Designing an antibody against a bacterial Lrp/AsnC ligand-binding domain

The target is a bacterial protein containing an Lrp/AsnC ligand-binding domain, and the sequence used here may be just one domain of it. The site spans two helices, their adjoining loops and short stretches of strand, a largely polar surface bearing both positive and negative charges.

Target sequence: MSVKAFILIDTSPGKAKEVAQKLRQVQGVSAAHTVTGPHDIIAVAEATDVSALGELVVQKIQSIMGVSRSLTSIVAD

Starting antibody Fv: VH: QVQLVQSGAEVKKPGASVKVSCKAFGYTFTSYHMHWVRQAPGQGLEWVGWIFPSSGRANYAQKFQGRVTMTRDTSISTAYMELSRLRSDDTAVYYCARGGSKYSYFAIWGQGTMVTVSS VL: DIQMTQSPSSVSASVGDRVTIACRASESVNNELNWYQQRPGKAPQLLIYAASKLESGVPSRFSGSGSGTDFTLTINSLQPEDFATYYCQQDFLAPYTFGGGTKLEIK

Predicted starting complex, target first:
Amino acid sequence: MSVKAFILIDTSPGKAKEVAQKLRQVQGVSAAHTVTGPHDIIAVAEATDVSALGELVVQKIQSIMGVSRSLTSIVAD
Amino acid sequence: QVQLVQSGAEVKKPGASVKVSCKAFGYTFTSYHMHWVRQAPGQGLEWVGWIFPSSGRANYAQKFQGRVTMTRDTSISTAYMELSRLRSDDTAVYYCARGGSKYSYFAIWGQGTMVTVSS
Amino acid sequence: DIQMTQSPSSVSASVGDRVTIACRASESVNNELNWYQQRPGKAPQLLIYAASKLESGVPSRFSGSGSGTDFTLTINSLQPEDFATYYCQQDFLAPYTFGGGTKLEIK
């Protein structure tokens, strides 16, 4: 009964590739890709529940040097 | 009661492969990452990698890239670690350990599987 | 990779002593630092997680402190069952590296 989310990430200028590599080293991040469009990275996160997902975002993802903001879109289907 | 039960000791020759199993009990296997950690005789602990059983996605320490494969069978709540092209310095006890629900710390460990590589 | 340097590599102490073990990370791991105890022939056991939080069932004589790069495990009033090797481990970024260990021996 895990929870899956897309994390839309904005990075400091020139940091997208570095941040994506670090995101792939975080437990709970199953994918991270640099993307075109309004954001720099889309990551896929998986956690035990919504509380654990929130902590993954705040304590791990947002703590990576170069992450300026993130938006969490929890998978509904 | 949460526990991890590993397969028995293995003796292998250099160049062979070994596959260690780790069966999970007492929790939802697919909701937690499974980690593998090894310890050579008289030495410290070395992280090998993790697998997320729900997706089957794995992450390996670079030292093991290309030689290690982590898989699972969700129908029997079992994780596997296969190490190929074995050499004598792969001799170690191999542990599986469950990651925490909110953190990666290892609160639950398997009993360990001794893998001996000798010529 | 984040390197974890643990000191001392061994320490001799008497029952009742206070023992302090240090762990240093090569770059900040925030509070993502764990401590394990390993008795001879046994799997490691978690003592401290998130730098300072005591795992359920662990005696209160164990405590952890630190953040960023410098961390300490303290054992107050050492007991005979505390004979073991102690490892720090960061879980901020993979690979989730361990310190080299500190073997605690009784005098």

Antibody residues are labelled VH or VL and numbered sequentially along each chain; residues without a chain label belong to the target. All structures and binding effects described here are computed predictions, not laboratory measurements. Each variant is compared with the baseline, the best design up to that point.

1. The first variant is VH His33→Gln / VH Ser54→His / VL Asp91→Glu. VH His33 rests on Gln27 and hydrogen-bonds to the Gly28 backbone, VH Ser54 grazes Ser2, and the VL Asp91 backbone hydrogen-bonds to Lys60. The variant comes out behind in the prediction. It has no reliably modelled pose, so the contacts cannot explain why.

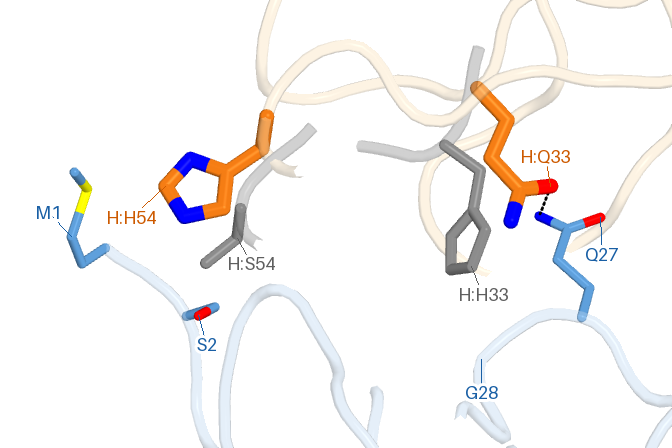
VH His33→Gln / VH Ser54→His near Ser2, Gln27 and Gly28, with old side chains gray, new ones orange and target residues blue. Each close-up shows one of several predicted models, with close polar atoms joined by dashes; only those that persist from model to model count as bonds in the text.

2. VL Phe92→Leu replaces a CDR-L3 ring that lies against Ser63. Predicted affinity increases, and this becomes the baseline. The leucine leans on Lys60, VL Asn30 meets Ser63, and VL Glu27 forms a salt bridge with Lys22. VH Lys102 gains a hydrogen bond to Ser51, while VH His33 loses its bond to Gly28. The smaller side chain may let CDR-L1 settle closer to the target.

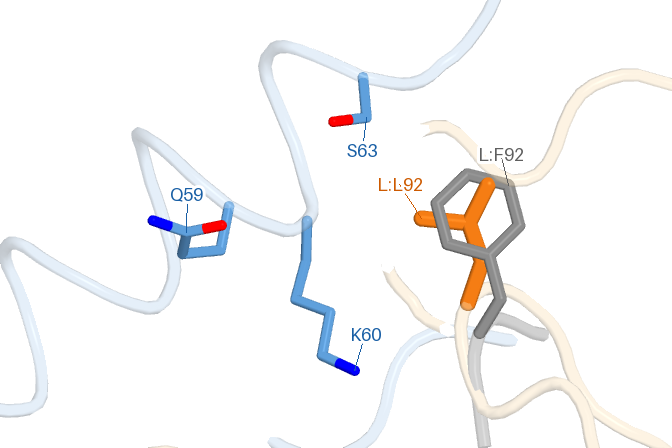
VL Phe92→Leu beside target Gln59, Lys60 and Ser63.

3. Next door, VL Leu93→Asp changes a residue nestled against Lys22, Gln25 and Ile64. The mutation is predicted to be severely damaging. No dependable pose emerges. The likely cost is putting a short, charged group where leucine covers Ile64 and the carbon stems of nearby side chains.

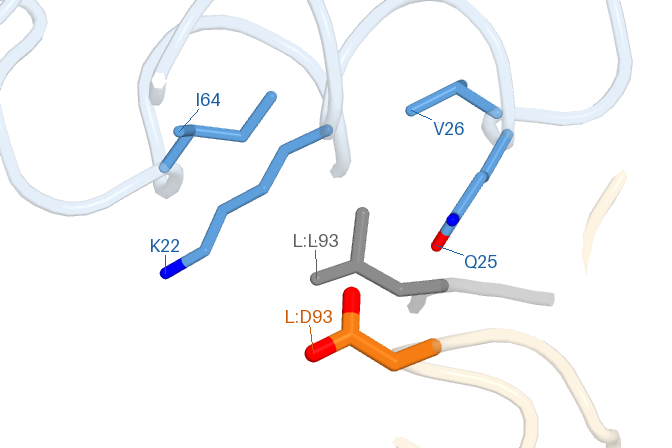
VL Leu93→Asp among target Lys22, Gln25, Val26 and Ile64.

4. VH His33→Trp / VH Lys102→Arg / VL Ala94→Leu alters three loops. VH His33 contacts Gln27, VH Lys102 reaches Ser51 and Glu55, and VL Ala94 sits on Gln25, their backbones hydrogen-bonded. The set is computed to be highly favorable and is carried forward. Tryptophan covers Gln27 and Gly28, arginine pairs with Asp49 and rests on Ala52, and leucine keeps the backbone bond while extending to Gln27. Fuller coverage of this loop and the new salt bridge plausibly outweigh hydrogen bonds lost elsewhere, though no single mutation can take the credit.

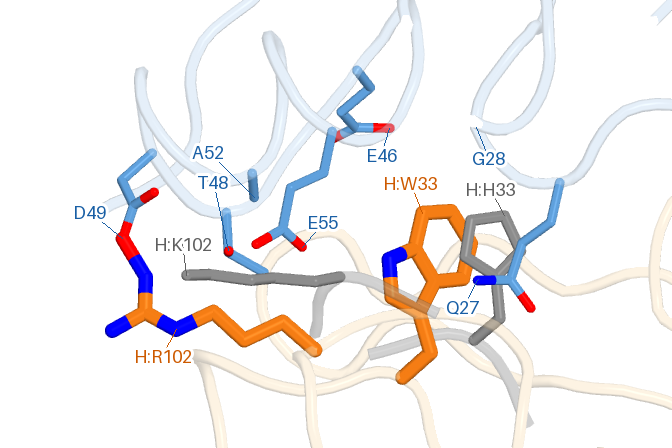
VH Lys102→Arg / VH His33→Trp with target Gln27, Gly28, Asp49, Ala52 and Glu55.

5. In VH Ser54→Tyr / VL Leu92→Arg / VL Leu94→Ile, the original serine skims Ser2, VL Leu92 lies on Lys60, and VL Leu94 contacts Gln25 and Gln27. Predicted affinity decreases sharply. Tyrosine meets Ser2 and arginine hydrogen-bonds to Ser63, but isoleucine no longer reaches Gln27, and the baseline's salt bridge from VL Asp91 to Lys60 disappears. Lost packing or a positive charge beside Lys60 could be responsible.

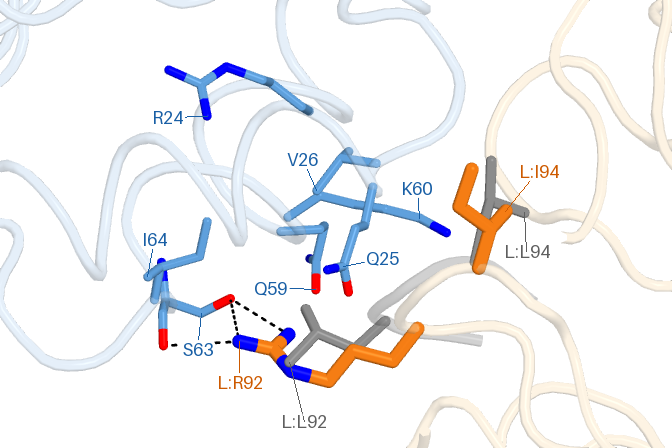
VL Leu92→Arg / VL Leu94→Ile near target Gln25, Lys60 and Ser63.

6. The next variant is VH Tyr103→Ala / VL Asp91→Tyr / VL Leu92→Met. VH Tyr103 only brushes Glu55, while both VL residues engage Lys60. This design comes out far behind in the prediction. The alanine has no lasting contact, VL Tyr91 keeps the backbone hydrogen bond but cannot form the salt bridge, and methionine merely skirts Lys60 and Ser63. A looser fit around Lys60 is one possible cause.

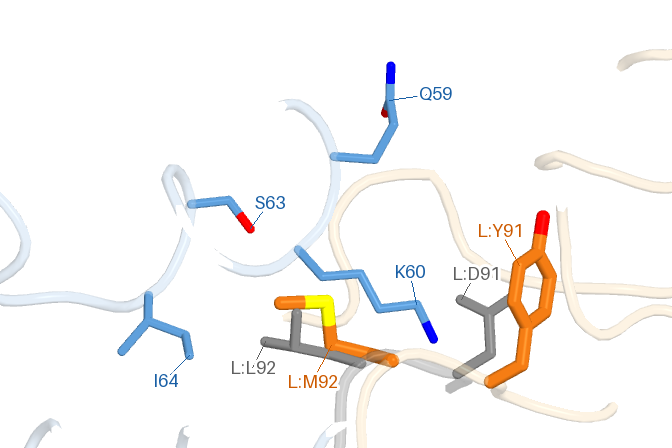
VL Leu92→Met / VL Asp91→Tyr beside target Gln59, Lys60, Ser63 and Ile64.

7. VH Arg57→Tyr / VL Leu93→Phe / VL Tyr96→Asn replaces, respectively, a salt-bridge partner of Glu46, a leucine lying on Lys22 and Gln25, and a ring glancing off Gln27. The combination is computed to be very unfavorable. Its placement on the target is uncertain, so the effects of removing the charge and reshaping CDR-L3 remain unresolved.

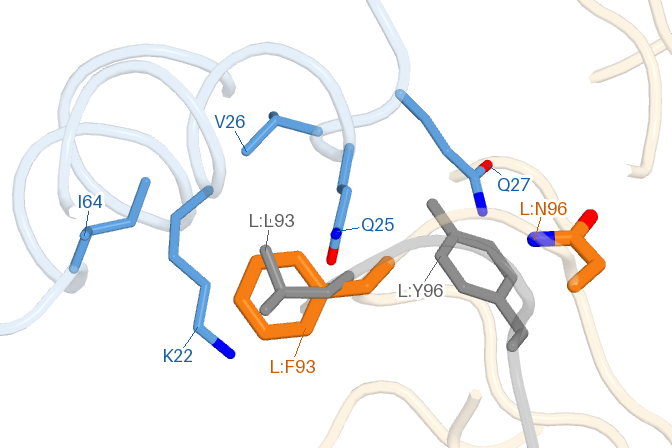
VL Leu93→Phe / VL Tyr96→Asn with target Lys22, Gln25, Gln27 and Ile64.

8. In VH Trp33→His / VH Arg102→His / VL Leu93→Met, the outgoing tryptophan covers Gln27 and Gly28, the arginine engages Asp49 and Ala52, and the leucine contacts Lys22 and Gln25. Together the mutations are predicted to be strongly damaging. No trustworthy bound arrangement is found, perhaps because separate parts of the interface are disturbed at once.

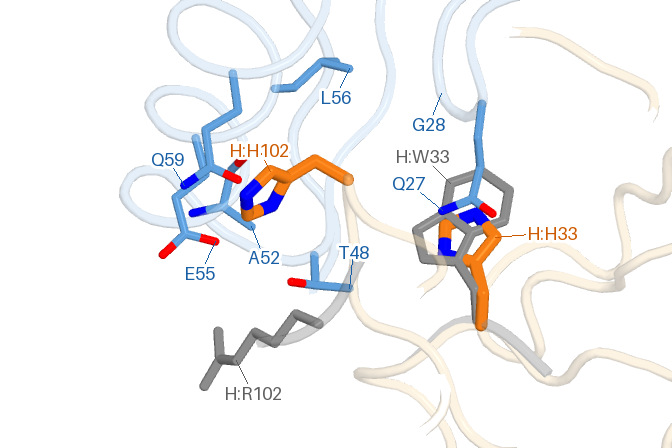
VH Arg102→His / VH Trp33→His laid onto the baseline's pose, near target Gln27, Gly28, Ala52 and Glu55.

9. VL Leu94→Asp changes only the side chain that lies across Gln25 and Gln27. Predicted affinity decreases steeply. Yet aspartate keeps the backbone bond and packing with Gln25 and adds hydrogen bonding there, while VL Tyr96 takes up contact with Gln27. Probably these do not repay the loss of leucine's packing on Gln27 and the cost of stripping water from a carboxylate.

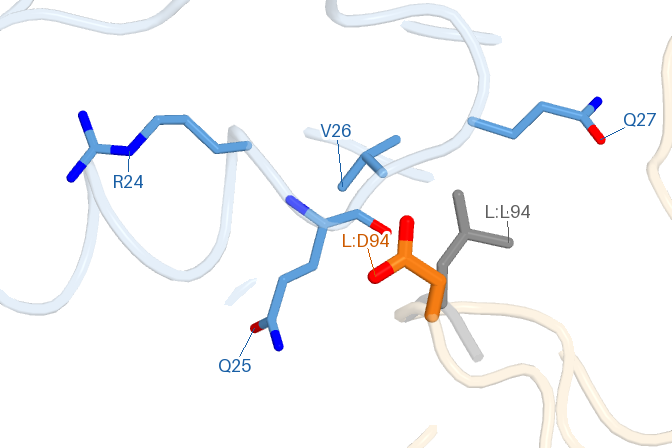
VL Leu94→Asp against target Arg24, Gln25, Val26 and Gln27.

10. VL Tyr96→Thr removes a ring that makes only faint contact with Gln27. The change is computed to be unfavorable. Threonine makes no sustained contact with the target. So small a loss hardly explains the result, and the ring may also support the neighboring antibody loops.

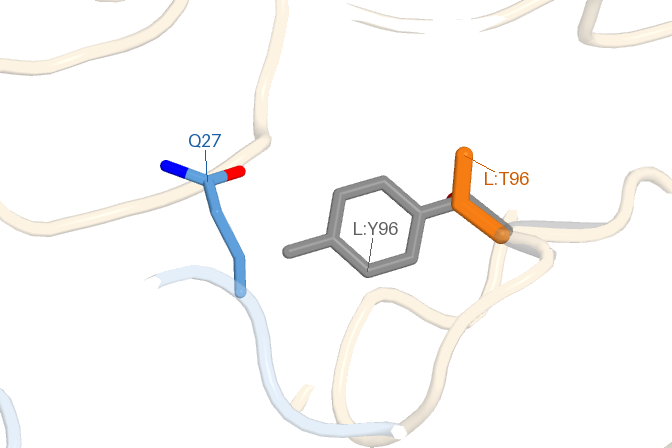
VL Tyr96→Thr next to target Gln27.

11. VH Gly99→Val / VH Ser101→Lys / VL Glu32→Leu changes two CDR-H3 residues with no persistent target contact, plus a CDR-L1 glutamate that touches Gln59 and forms a salt bridge with Lys60. The variant comes out ahead in the prediction and becomes the baseline. The new side chains make only light contact: valine with Gln27, lysine around Asp49 and Ala52, and leucine with Lys60. Elsewhere VH Arg102 gains a salt bridge to Glu55, VL Leu93 regains Ile64, and VL Tyr96 hydrogen-bonds to Lys60, although VL Asp91 loses its salt bridge. The benefit may therefore be indirect, arising from how the loops sit.

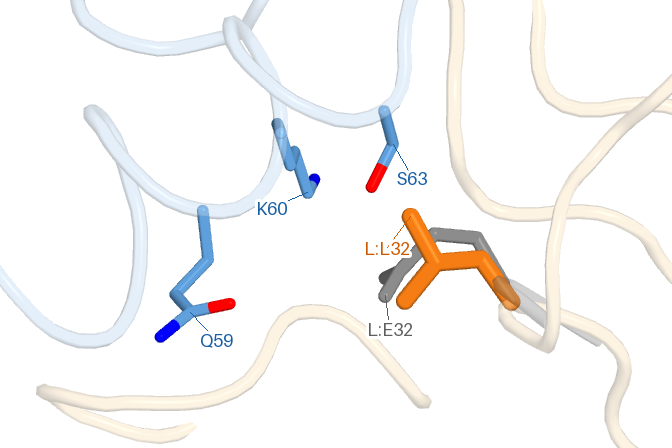
VL Glu32→Leu beside target Gln59, Lys60 and Ser63.

12. VL Leu32→Phe enlarges the side chain that now grazes Lys60. The mutation is predicted to be tolerated, with essentially no change, so leucine stays. The ring packs more fully against Lys60, but VL Asn30 loses its hydrogen bond to Ser63, and these effects may cancel.

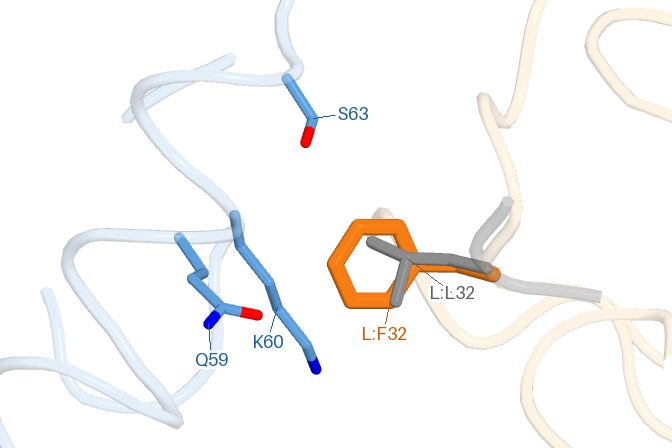
VL Leu32→Phe with target Gln59, Lys60 and Ser63.

13. Next comes VH Arg102→His / VL Leu92→Tyr / VL Leu93→Met. The arginine bridges Asp49 and Glu55, VL Leu92 rests on Lys60, and VL Leu93 contacts Lys22, Gln25 and Ile64. Predicted affinity decreases. Histidine sits against Ser51 and Ala52 without salt bridges, tyrosine adds hydrogen bonds to Lys60 and Ser63, and methionine trades Lys22 for Val26. A short, mostly neutral histidine seems a poor match for the acidic patch, though its effect is not isolated.

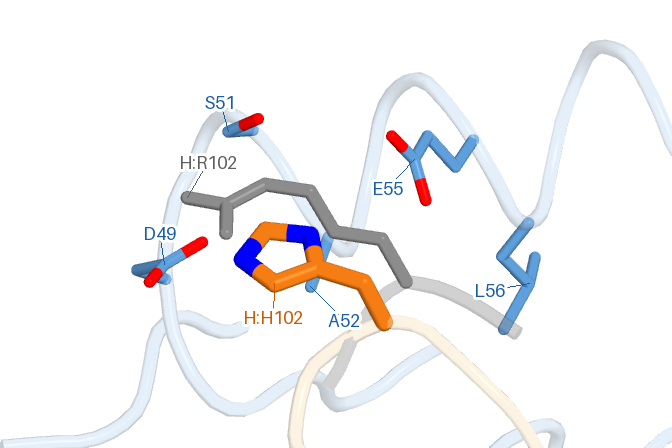
VH Arg102→His near target Asp49, Ser51, Ala52 and Glu55.

14. VL Leu32→Tyr puts a hydroxyl-bearing ring in place of the leucine at the edge of Lys60. It comes out about level in the prediction, and the baseline stands. Like phenylalanine, tyrosine lies against Lys60 while the bond from VL Asn30 to Ser63 is lost, suggesting the same even trade.

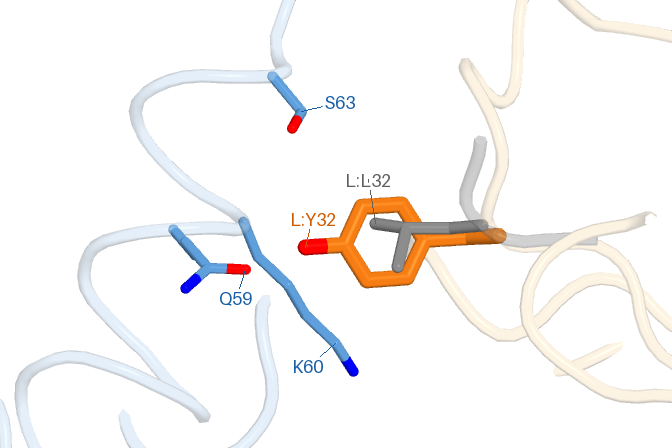
VL Leu32→Tyr alongside target Gln59, Lys60 and Ser63.

15. In VH Trp33→His / VH Ser104→Tyr / VL Leu92→Asp, the tryptophan starts out against Gln27 and Ala47, the serine hydrogen-bonds to Lys60, and the leucine leans on that same lysine. The set is predicted to be highly damaging. Histidine and tyrosine both contact Gln27, but the Ala47 contact and the serine's bond are gone, and aspartate scarcely reaches Lys60. VH Arg102 also loses its salt bridge to Glu55. The penalty may be spread across these losses.

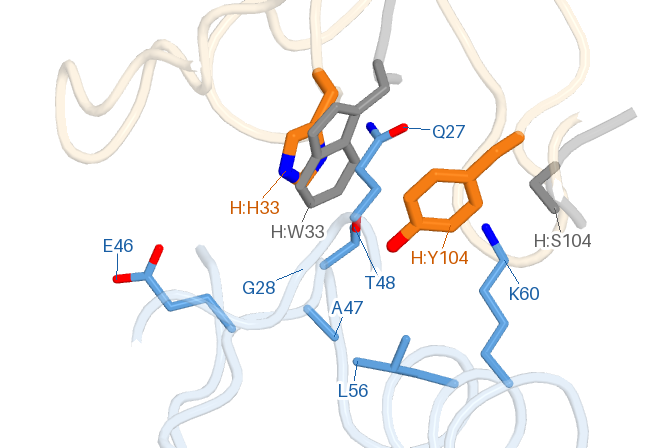
VH Trp33→His / VH Ser104→Tyr with target Gln27, Gly28, Ala47 and Lys60.

The best design overall is variant 11, which comes out far ahead of the starting antibody in the prediction. It carries VH His33→Trp / VH Gly99→Val / VH Ser101→Lys / VH Lys102→Arg / VL Glu32→Leu / VL Phe92→Leu / VL Ala94→Leu, and its interface is modelled with confidence.

Final antibody Fv: VH: QVQLVQSGAEVKKPGASVKVSCKAFGYTFTSYWMHWVRQAPGQGLEWVGWIFPSSGRANYAQKFQGRVTMTRDTSISTAYMELSRLRSDDTAVYYCARVGKRYSYFAIWGQGTMVTVSS VL: DIQMTQSPSSVSASVGDRVTIACRASESVNNLLNWYQQRPGKAPQLLIYAASKLESGVPSRFSGSGSGTDFTLTINSLQPEDFATYYCQQDLLLPYTFGGGTKLEIK

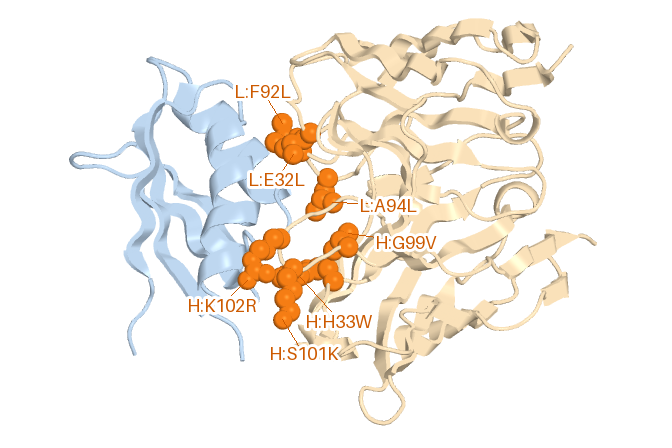
The whole final complex, with the target pale blue, the antibody pale orange and side chains that differ from the start as orange spheres.

Against this target, the predictions favor generous nonpolar packing around Gln25 and Gln27, backed by hydrogen bonds. VH Trp33, VH Trp50 and VL Leu94 surround Gln27, VH His35 hydrogen-bonds to it, and the VL Leu94 backbone pairs with that of Gln25. Leucine is the preferred residue among those tried at VL 92, 93 and 94, a run that also covers Lys60, Lys22 and Ile64.

Around that center, the favored design matches charges: VH Arg102 with Asp49 and Glu55, VH Arg57 with Glu46, and VL Glu27 with Lys22. Lys60 appears not to need a salt bridge, being held by hydrogen bonds from VH Ser104, VL Tyr96 and the VL Asp91 backbone. Nearby, VL Asn30 bonds to Ser63, and VL 32 accepts leucine, phenylalanine or tyrosine about equally.

The predictions argue most clearly against aspartate at VL 93 or 94, and against shrinking VL Tyr96 to threonine. Histidine at VH 33 or 102 and a charge at VL 92 also look worth avoiding, although that evidence comes only from combined mutations.